# Substitutions in a minibinder against a WbuC cupin domain

The target is the cupin fold metalloprotein WbuC cupin domain-containing protein from Marinifilaceae.

Target sequence: MKYINTDLLNTLTAEAKNSPRKRMNYNFHKTGDELLQRMLNALEPETYLPPHRHTKQVEIFLLLRGKLTVVFFDDFGNIIETQKLDPLVGNHGVEIPTGVWHTILAEESGSVIYEIKQGPYIPNAGMEFAPWAPEHSESDACELYLASLKKQVLKLSEK

Starting minibinder: MSAEELLEKAKEVLKRQGKEEEIDEIINEFRENLEKLKGTEMYDKIMRALEYAFKKQEARRKEGIPSYSLLEAIRYLLDILKDELKKKAQ

Predicted structure:
Amino acid sequence: MKYINTDLLNTLTAEAKNSPRKRMNYNFHKTGDELLQRMLNALEPETYLPPHRHTKQVEIFLLLRGKLTVVFFDDFGNIIETQKLDPLVGNHGVEIPTGVWHTILAEESGSVIYEIKQGPYIPNAGMEFAPWAPEHSESDACELYLASLKKQVLKLSEK
Amino acid sequence: MSAEELLEKAKEVLKRQGKEEEIDEIINEFRENLEKLKGTEMYDKIMRALEYAFKKQEARRKEGIPSYSLLEAIRYLLDILKDELKKKAQ
Repeated sequence: MKYINTDLLNTLTAEAKNSPRKRMNYNFHKTGDELLQRMLNALEPETYLPPHRHTKQVEIFLLLRGKLTVVFFDDFGNIIETQKLDPLVGNHGVEIPTGVWHTILAEESGSVIYEIKQGPYIPNAGMEFAPWAPEHSESDACELYLASLKKQVLKLSEK
Repeated sequence: MSAEELLEKAKEVLKRQGKEEEIDEIINEFRENLEKLKGTEMYDKIMRALEYAFKKQEARRKEGIPSYSLLEAIRYLLDILKDELKKKAQ
């Protein structure tokens, strides 16, 4: 048995804070062949998750602690919807259908999600990075895009 | 690549997509604001981000897929430029 408790979450948050990408995952599944892929992800406000979509996998995010904004895009990179997750006010998670462009912004330090995805993992056919957004190969592009995205989300929330 | 060379190449690429008037205006505004930041760390970051976007756009063009990633990058980088210049004026 593997328990999901505060000690595990604190360990992952500490590791995320010490990582270059400010992110740490913990896989419960052993291989990509499993039909039920499930993991924890510790995120920080500096974490950049490149916008992407899953063409063959439904994905569920459950926020165990912290605050997140889930951002949804059209095919041109325009934000079409945002959802704030905050367990303290009853906003616990989201199920994201196949083909939907999305990313996640951590609003609070120590945020941890539990992710569930359909398996098996299919290389080169299971996930697609958004054409309007940088991938991890250039850190300055990622930093500047993340800043722009947060500014856009903040403007939408001020309505 | 120099800022002028990169911006001229970006303009050429985007004009193939048929938005000539809009592209000239945004590129000119970008060039003007970028020059005001020359010699700063932010200038260097913006240049690297713009070069990345150009290379990504060119890779997608070779695949025959139209992309708005370069234009979108120019738009959000221009917003960052303007914010940075506003900070310097204060």

All structures and binding effects described here are inferred by computation, not observed.

## Binder helix 3 and the target's acidic residues

Do the binder substitutions R48→P and S67→N bring about stronger binding than the starting design has? No, predicted binding weakens greatly, and no reliable complex emerges. R48 had formed a salt bridge with target D140, while loop residue S67 only grazed target P131. Proline removes the charge and may distort helix 3, though the pair cannot be separated.

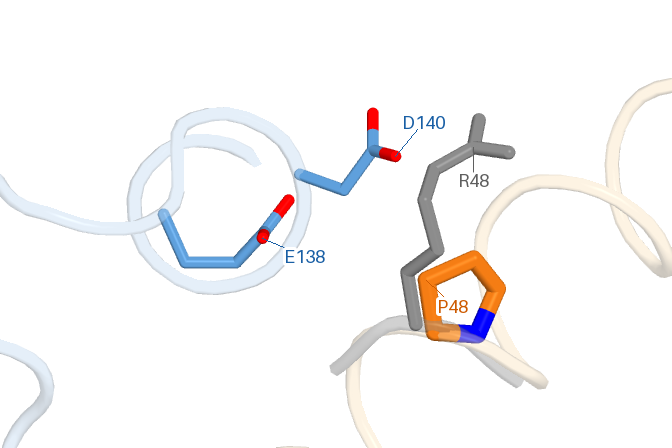
R48→P near target E138 and D140, with the old side chain gray, the new one orange and target residues blue. In every panel, a dashed line is a polar contact in that particular model; only those that persist from model to model count as bonds in the text.

Can Y52→F with L77→I be regarded as beneficial? No, the pair is predicted to be severely detrimental, leaving the binder's placement uncertain. Y52 had rested against target P134, E138 and A141 and hydrogen-bonded to the E135 backbone, a bond phenylalanine's side chain cannot make. Isoleucine's branching might also spoil the fit that helix 4's L77 had against target L144.

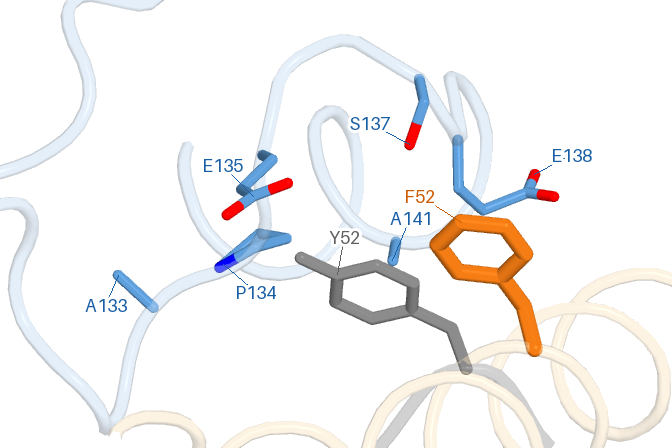
Y52→F beside target P134, E135, E138 and A141.

Does K56→R weaken or strengthen the binder's grip? Neither: the predicted grip is essentially unchanged, so the starting sequence remains the working design. Arginine preserves this helix 3 position's salt bridge to target E135 and its hydrogen bonds to the A130 and A133 backbone. It adds a bond to the target's P131 backbone, without evident benefit.

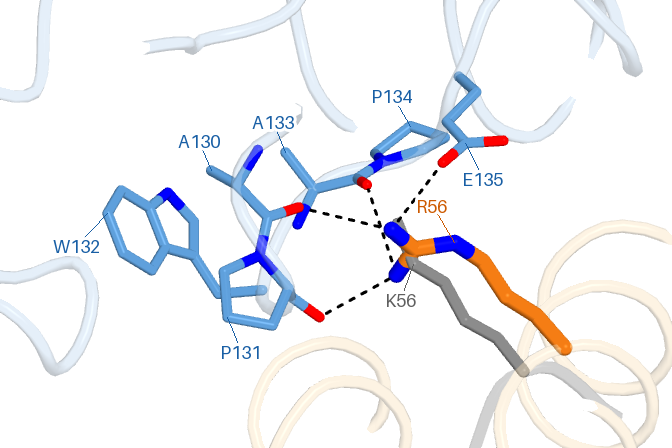
K56→R along target A130 to E135.

## Around target P131 and W132

Does the E72→A variant enhance binding? Yes, it enhances predicted binding and becomes the working design. The helix 4 glutamate only brushed target W132, whereas alanine nestles against it, and binder M42 now meets target L144. A small nonpolar group probably suits the tryptophan's ring better than a long acidic one.

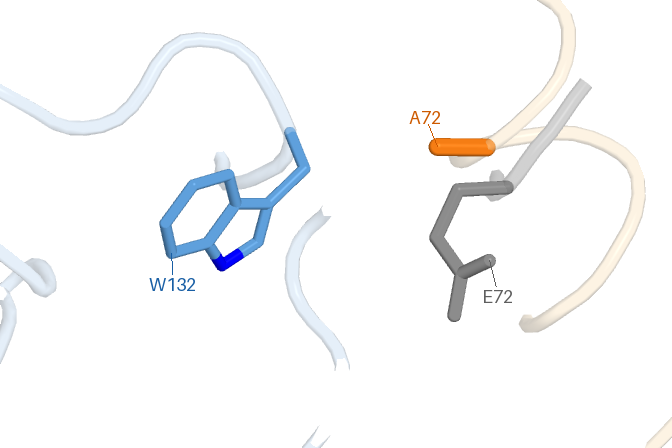
E72→A beside target W132.

Does I27→V bring about stronger binding? No, computed binding roughly matches the working design, which keeps isoleucine. Neither side chain at this helix 2 position makes lasting contact with the target.

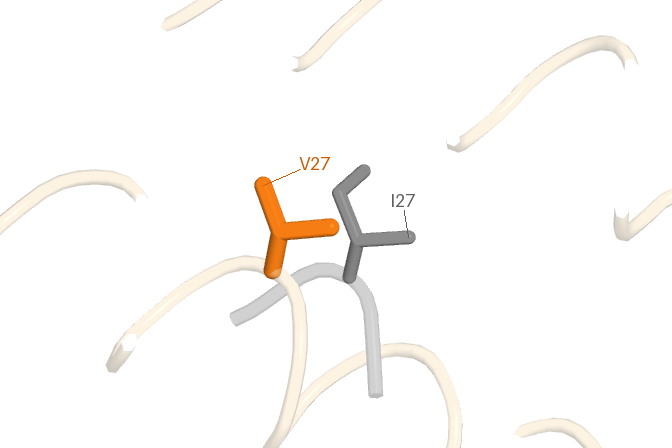
I27→V, with no target residue close enough to draw.

Can R48→K with S69→K be considered helpful? No, the pair is predicted to be very harmful and is dropped. K48 loses arginine's salt bridge to target D140. On helix 4, where serine had only skimmed target P131 and W132, K69 hydrogen-bonds to the A133 backbone, but binder Y52 loses contact with target A141. The longer side chain may be nudging the binder out of position.

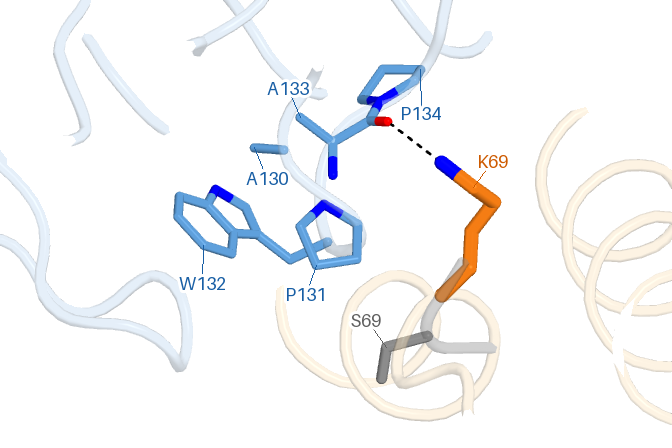
S69→K near target P131, W132 and A133.

Does R48→K with Y68→S loosen or tighten the grip? It loosens the predicted grip, and the working design stays. This time K48 keeps the salt bridge to target D140. In the binder's loop, a glancing contact with target P131 gives way to faint ones with F76 and W132, while binder K56 gains a bond to the target's P131 backbone. These contacts do not explain the decline.

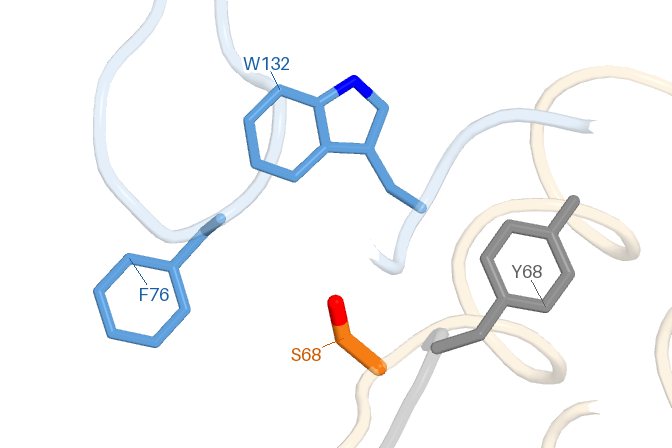
Y68→S near target F76 and W132, with the old binder laid onto the new pose.

Does the variant with Y52→V and Y76→K enhance binding? No, it sharply reduces predicted binding, yields no dependable complex and is discarded. Valine lacks both the ring and the hydroxyl that Y52 presented to the target. Y76, on helix 4, had covered target L144, Y145 and S148, a largely nonpolar patch that probably suits lysine poorly. Either loss could be responsible.

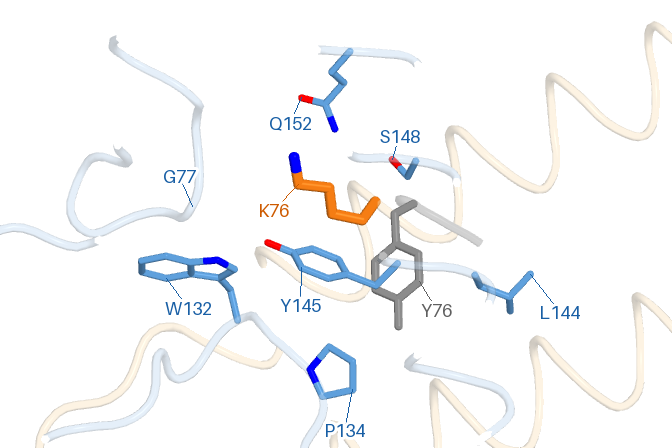
Y76→K near target L144, Y145 and S148.

Do F54→E and S69→T bring about stronger binding? Yes, stronger binding is predicted, and both enter the working design. T69 leans on target P131 and hydrogen-bonds to its backbone, where serine's contact was slight. Threonine keeps a hydroxyl and adds a methyl, which plausibly improves the fit. Helix 3's position 54 does not engage the target before or after, but an indirect contribution remains possible.

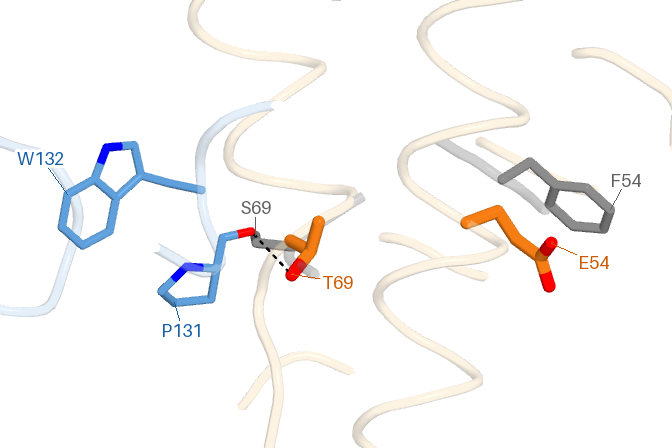
S69→T and F54→E, with target P131 and W132.

## The target's 130–135 loop and neighboring helix

Can Q17→S with K56→S be regarded as beneficial? No, the pair is strongly detrimental in the prediction and is set aside. Binder loop position 17 has no persistent target contact either way. Serine at 56 appears too short to reach the target, giving up the A130 and A133 backbone bonds and the E135 salt bridge. Binder M42 also leaves target L144, and new bonds from binder R60 and D79 do not compensate.

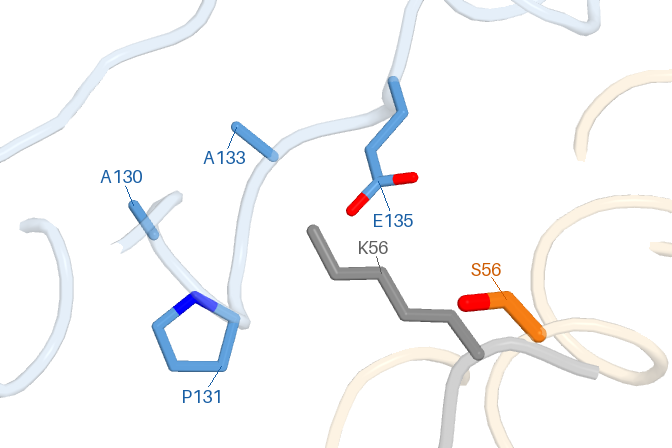
K56→S near target A130, P131, A133 and E135.

Does E20→P with K56→R weaken or strengthen the hold? It strengthens the predicted hold, and both are carried forward. R56 again adds a bond to the target's P131 backbone, while position 20, in helix 2, stays off the interface. Binder R75 now hydrogen-bonds to target N78 and the F76 backbone, and binder Y76 shifts from target S148 toward P134. Binder R60 and Y68 lose close contacts. Since K56→R alone made little difference earlier, the gain may depend on the proline or on the substitutions adopted since.

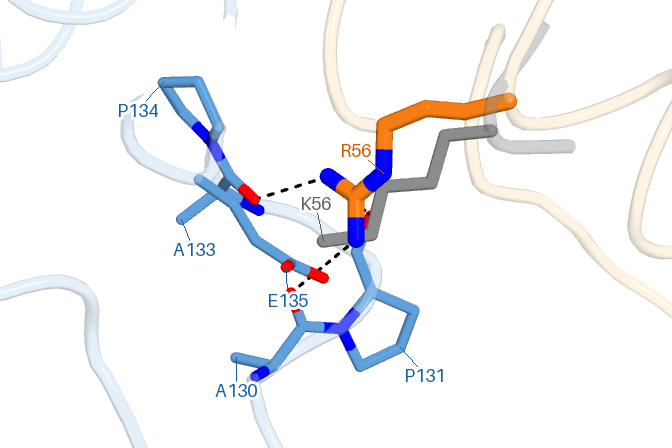
K56→R beside target A130, P131, A133 and E135.

Does the variant with R60→A and Y76→I enhance binding? No, modelled binding falls steeply, so neither is kept. R60, on helix 3, had only grazed target P131. I76 retains target Y145 but loses P134 and L144, suggesting that a nonpolar side chain without tyrosine's reach is insufficient. Binder Y52 and R75 also lose their hydrogen bonds to the target backbone.

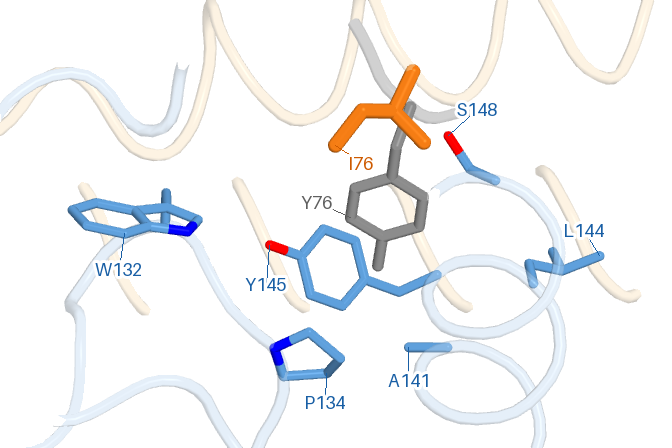
Y76→I among target P134, L144 and Y145.

Do K45→F and T69→F bring about stronger binding? No, predicted binding is far weaker, with no trustworthy arrangement of the chains, and the working design stands. K45, on helix 3, had lain against target D140 and paired with E143, acidic neighbors that phenylalanine cannot complement. T69 was by now touching target P131 only lightly, but a bulky ring may not fit there.

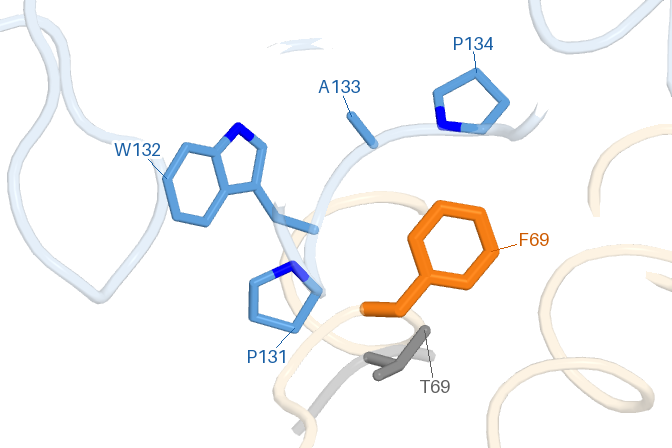
T69→F near target P131 to P134.

Can R56→I with R75→H be counted as beneficial? No, the pair is predicted to be highly detrimental and is not adopted. Isoleucine has neither the charge for target E135 nor side-chain donors for the loop's backbone, and it disengages. On helix 4, the shorter H75 merely brushes target N78, losing arginine's bonds to that residue and the F76 backbone.

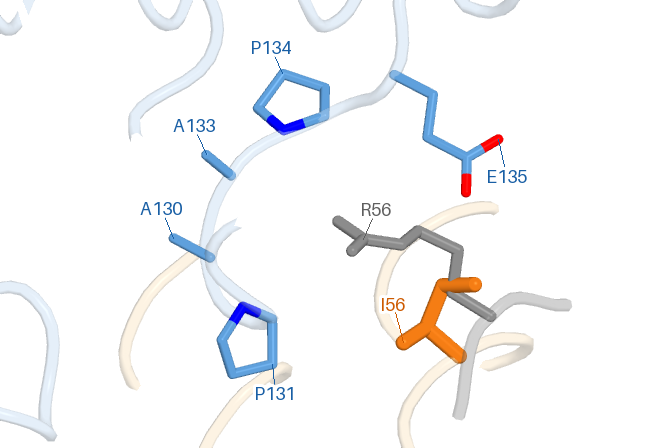
R56→I near target A130, P131, A133 and E135.

## Binder helix 4 and target K151 and N78

Does R60→N with D79→S weaken or strengthen the grip? It weakens the predicted grip, leaving the working design unchanged. N60 gives up only a slight contact with target P131. D79 had hydrogen-bonded to target S148 and formed a salt bridge with K151, whereas uncharged serine scarcely reaches either. That seems the likelier cause, though binder R56 also loses its salt bridge to target E135.

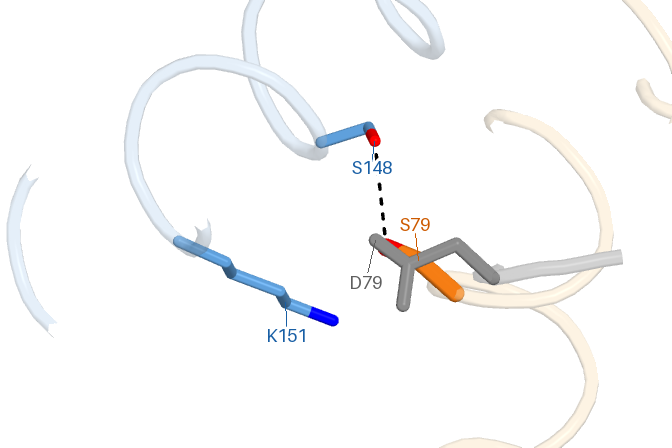
D79→S beside target S148 and K151.

Does the variant with R48→Q and R75→I enhance binding? No, it reduces expected binding and is not retained. Neutral glutamine cannot keep the salt bridge to target D140, and isoleucine forfeits the hydrogen bonds to target F76 and N78. Binder R56 again loses its pairing with target E135, so several polar losses may contribute.

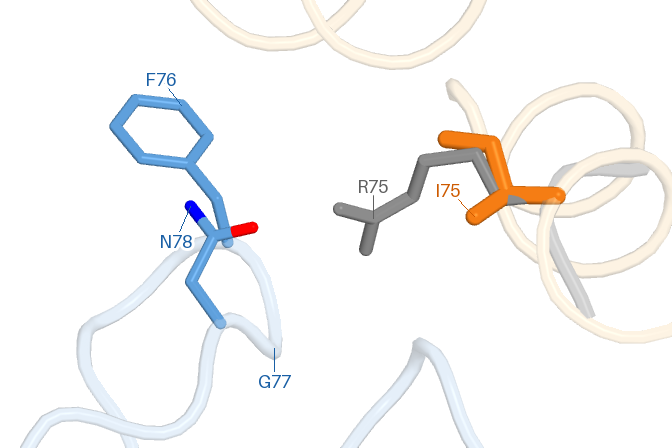
R75→I near target F76, G77 and N78.

## What the target wants from a binder

The best design carries E20→P, F54→E, K56→R, S69→T and E72→A, and is predicted to bind far better than the start, with a confidently modelled interface.

Final minibinder: MSAEELLEKAKEVLKRQGKPEEIDEIINEFRENLEKLKGTEMYDKIMRALEYAEKRQEARRKEGIPSYTLLAAIRYLLDILKDELKKKAQ

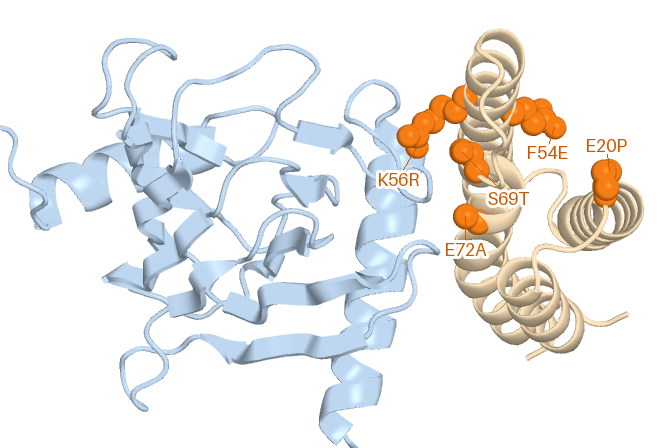
The final complex, with the target pale blue, the binder pale orange and side chains that differ from the start as orange spheres.

The predictions favor positive side chains on binder helix 3: K45 for target E143, R48 for D140, and lysine or arginine at 56 for E135 and the nearby backbone. They favor tyrosines at binder positions 52 and 76, spanning target P134, A141, L144 and Y145, with binder M42, L77 and I80 also covering L144. Beside target P131 and W132, small residues such as binder T69 and A72 fare best. At the edges, binder R75 supplies hydrogen bonds to target F76 and N78, while binder D79 and D83 complement target K151.

The predictions argue against proline at binder position 48, bulk at 69, short uncharged residues at 56, replacing either tyrosine and removing these charges. Those warnings come from paired substitutions, so each position's share remains an inference.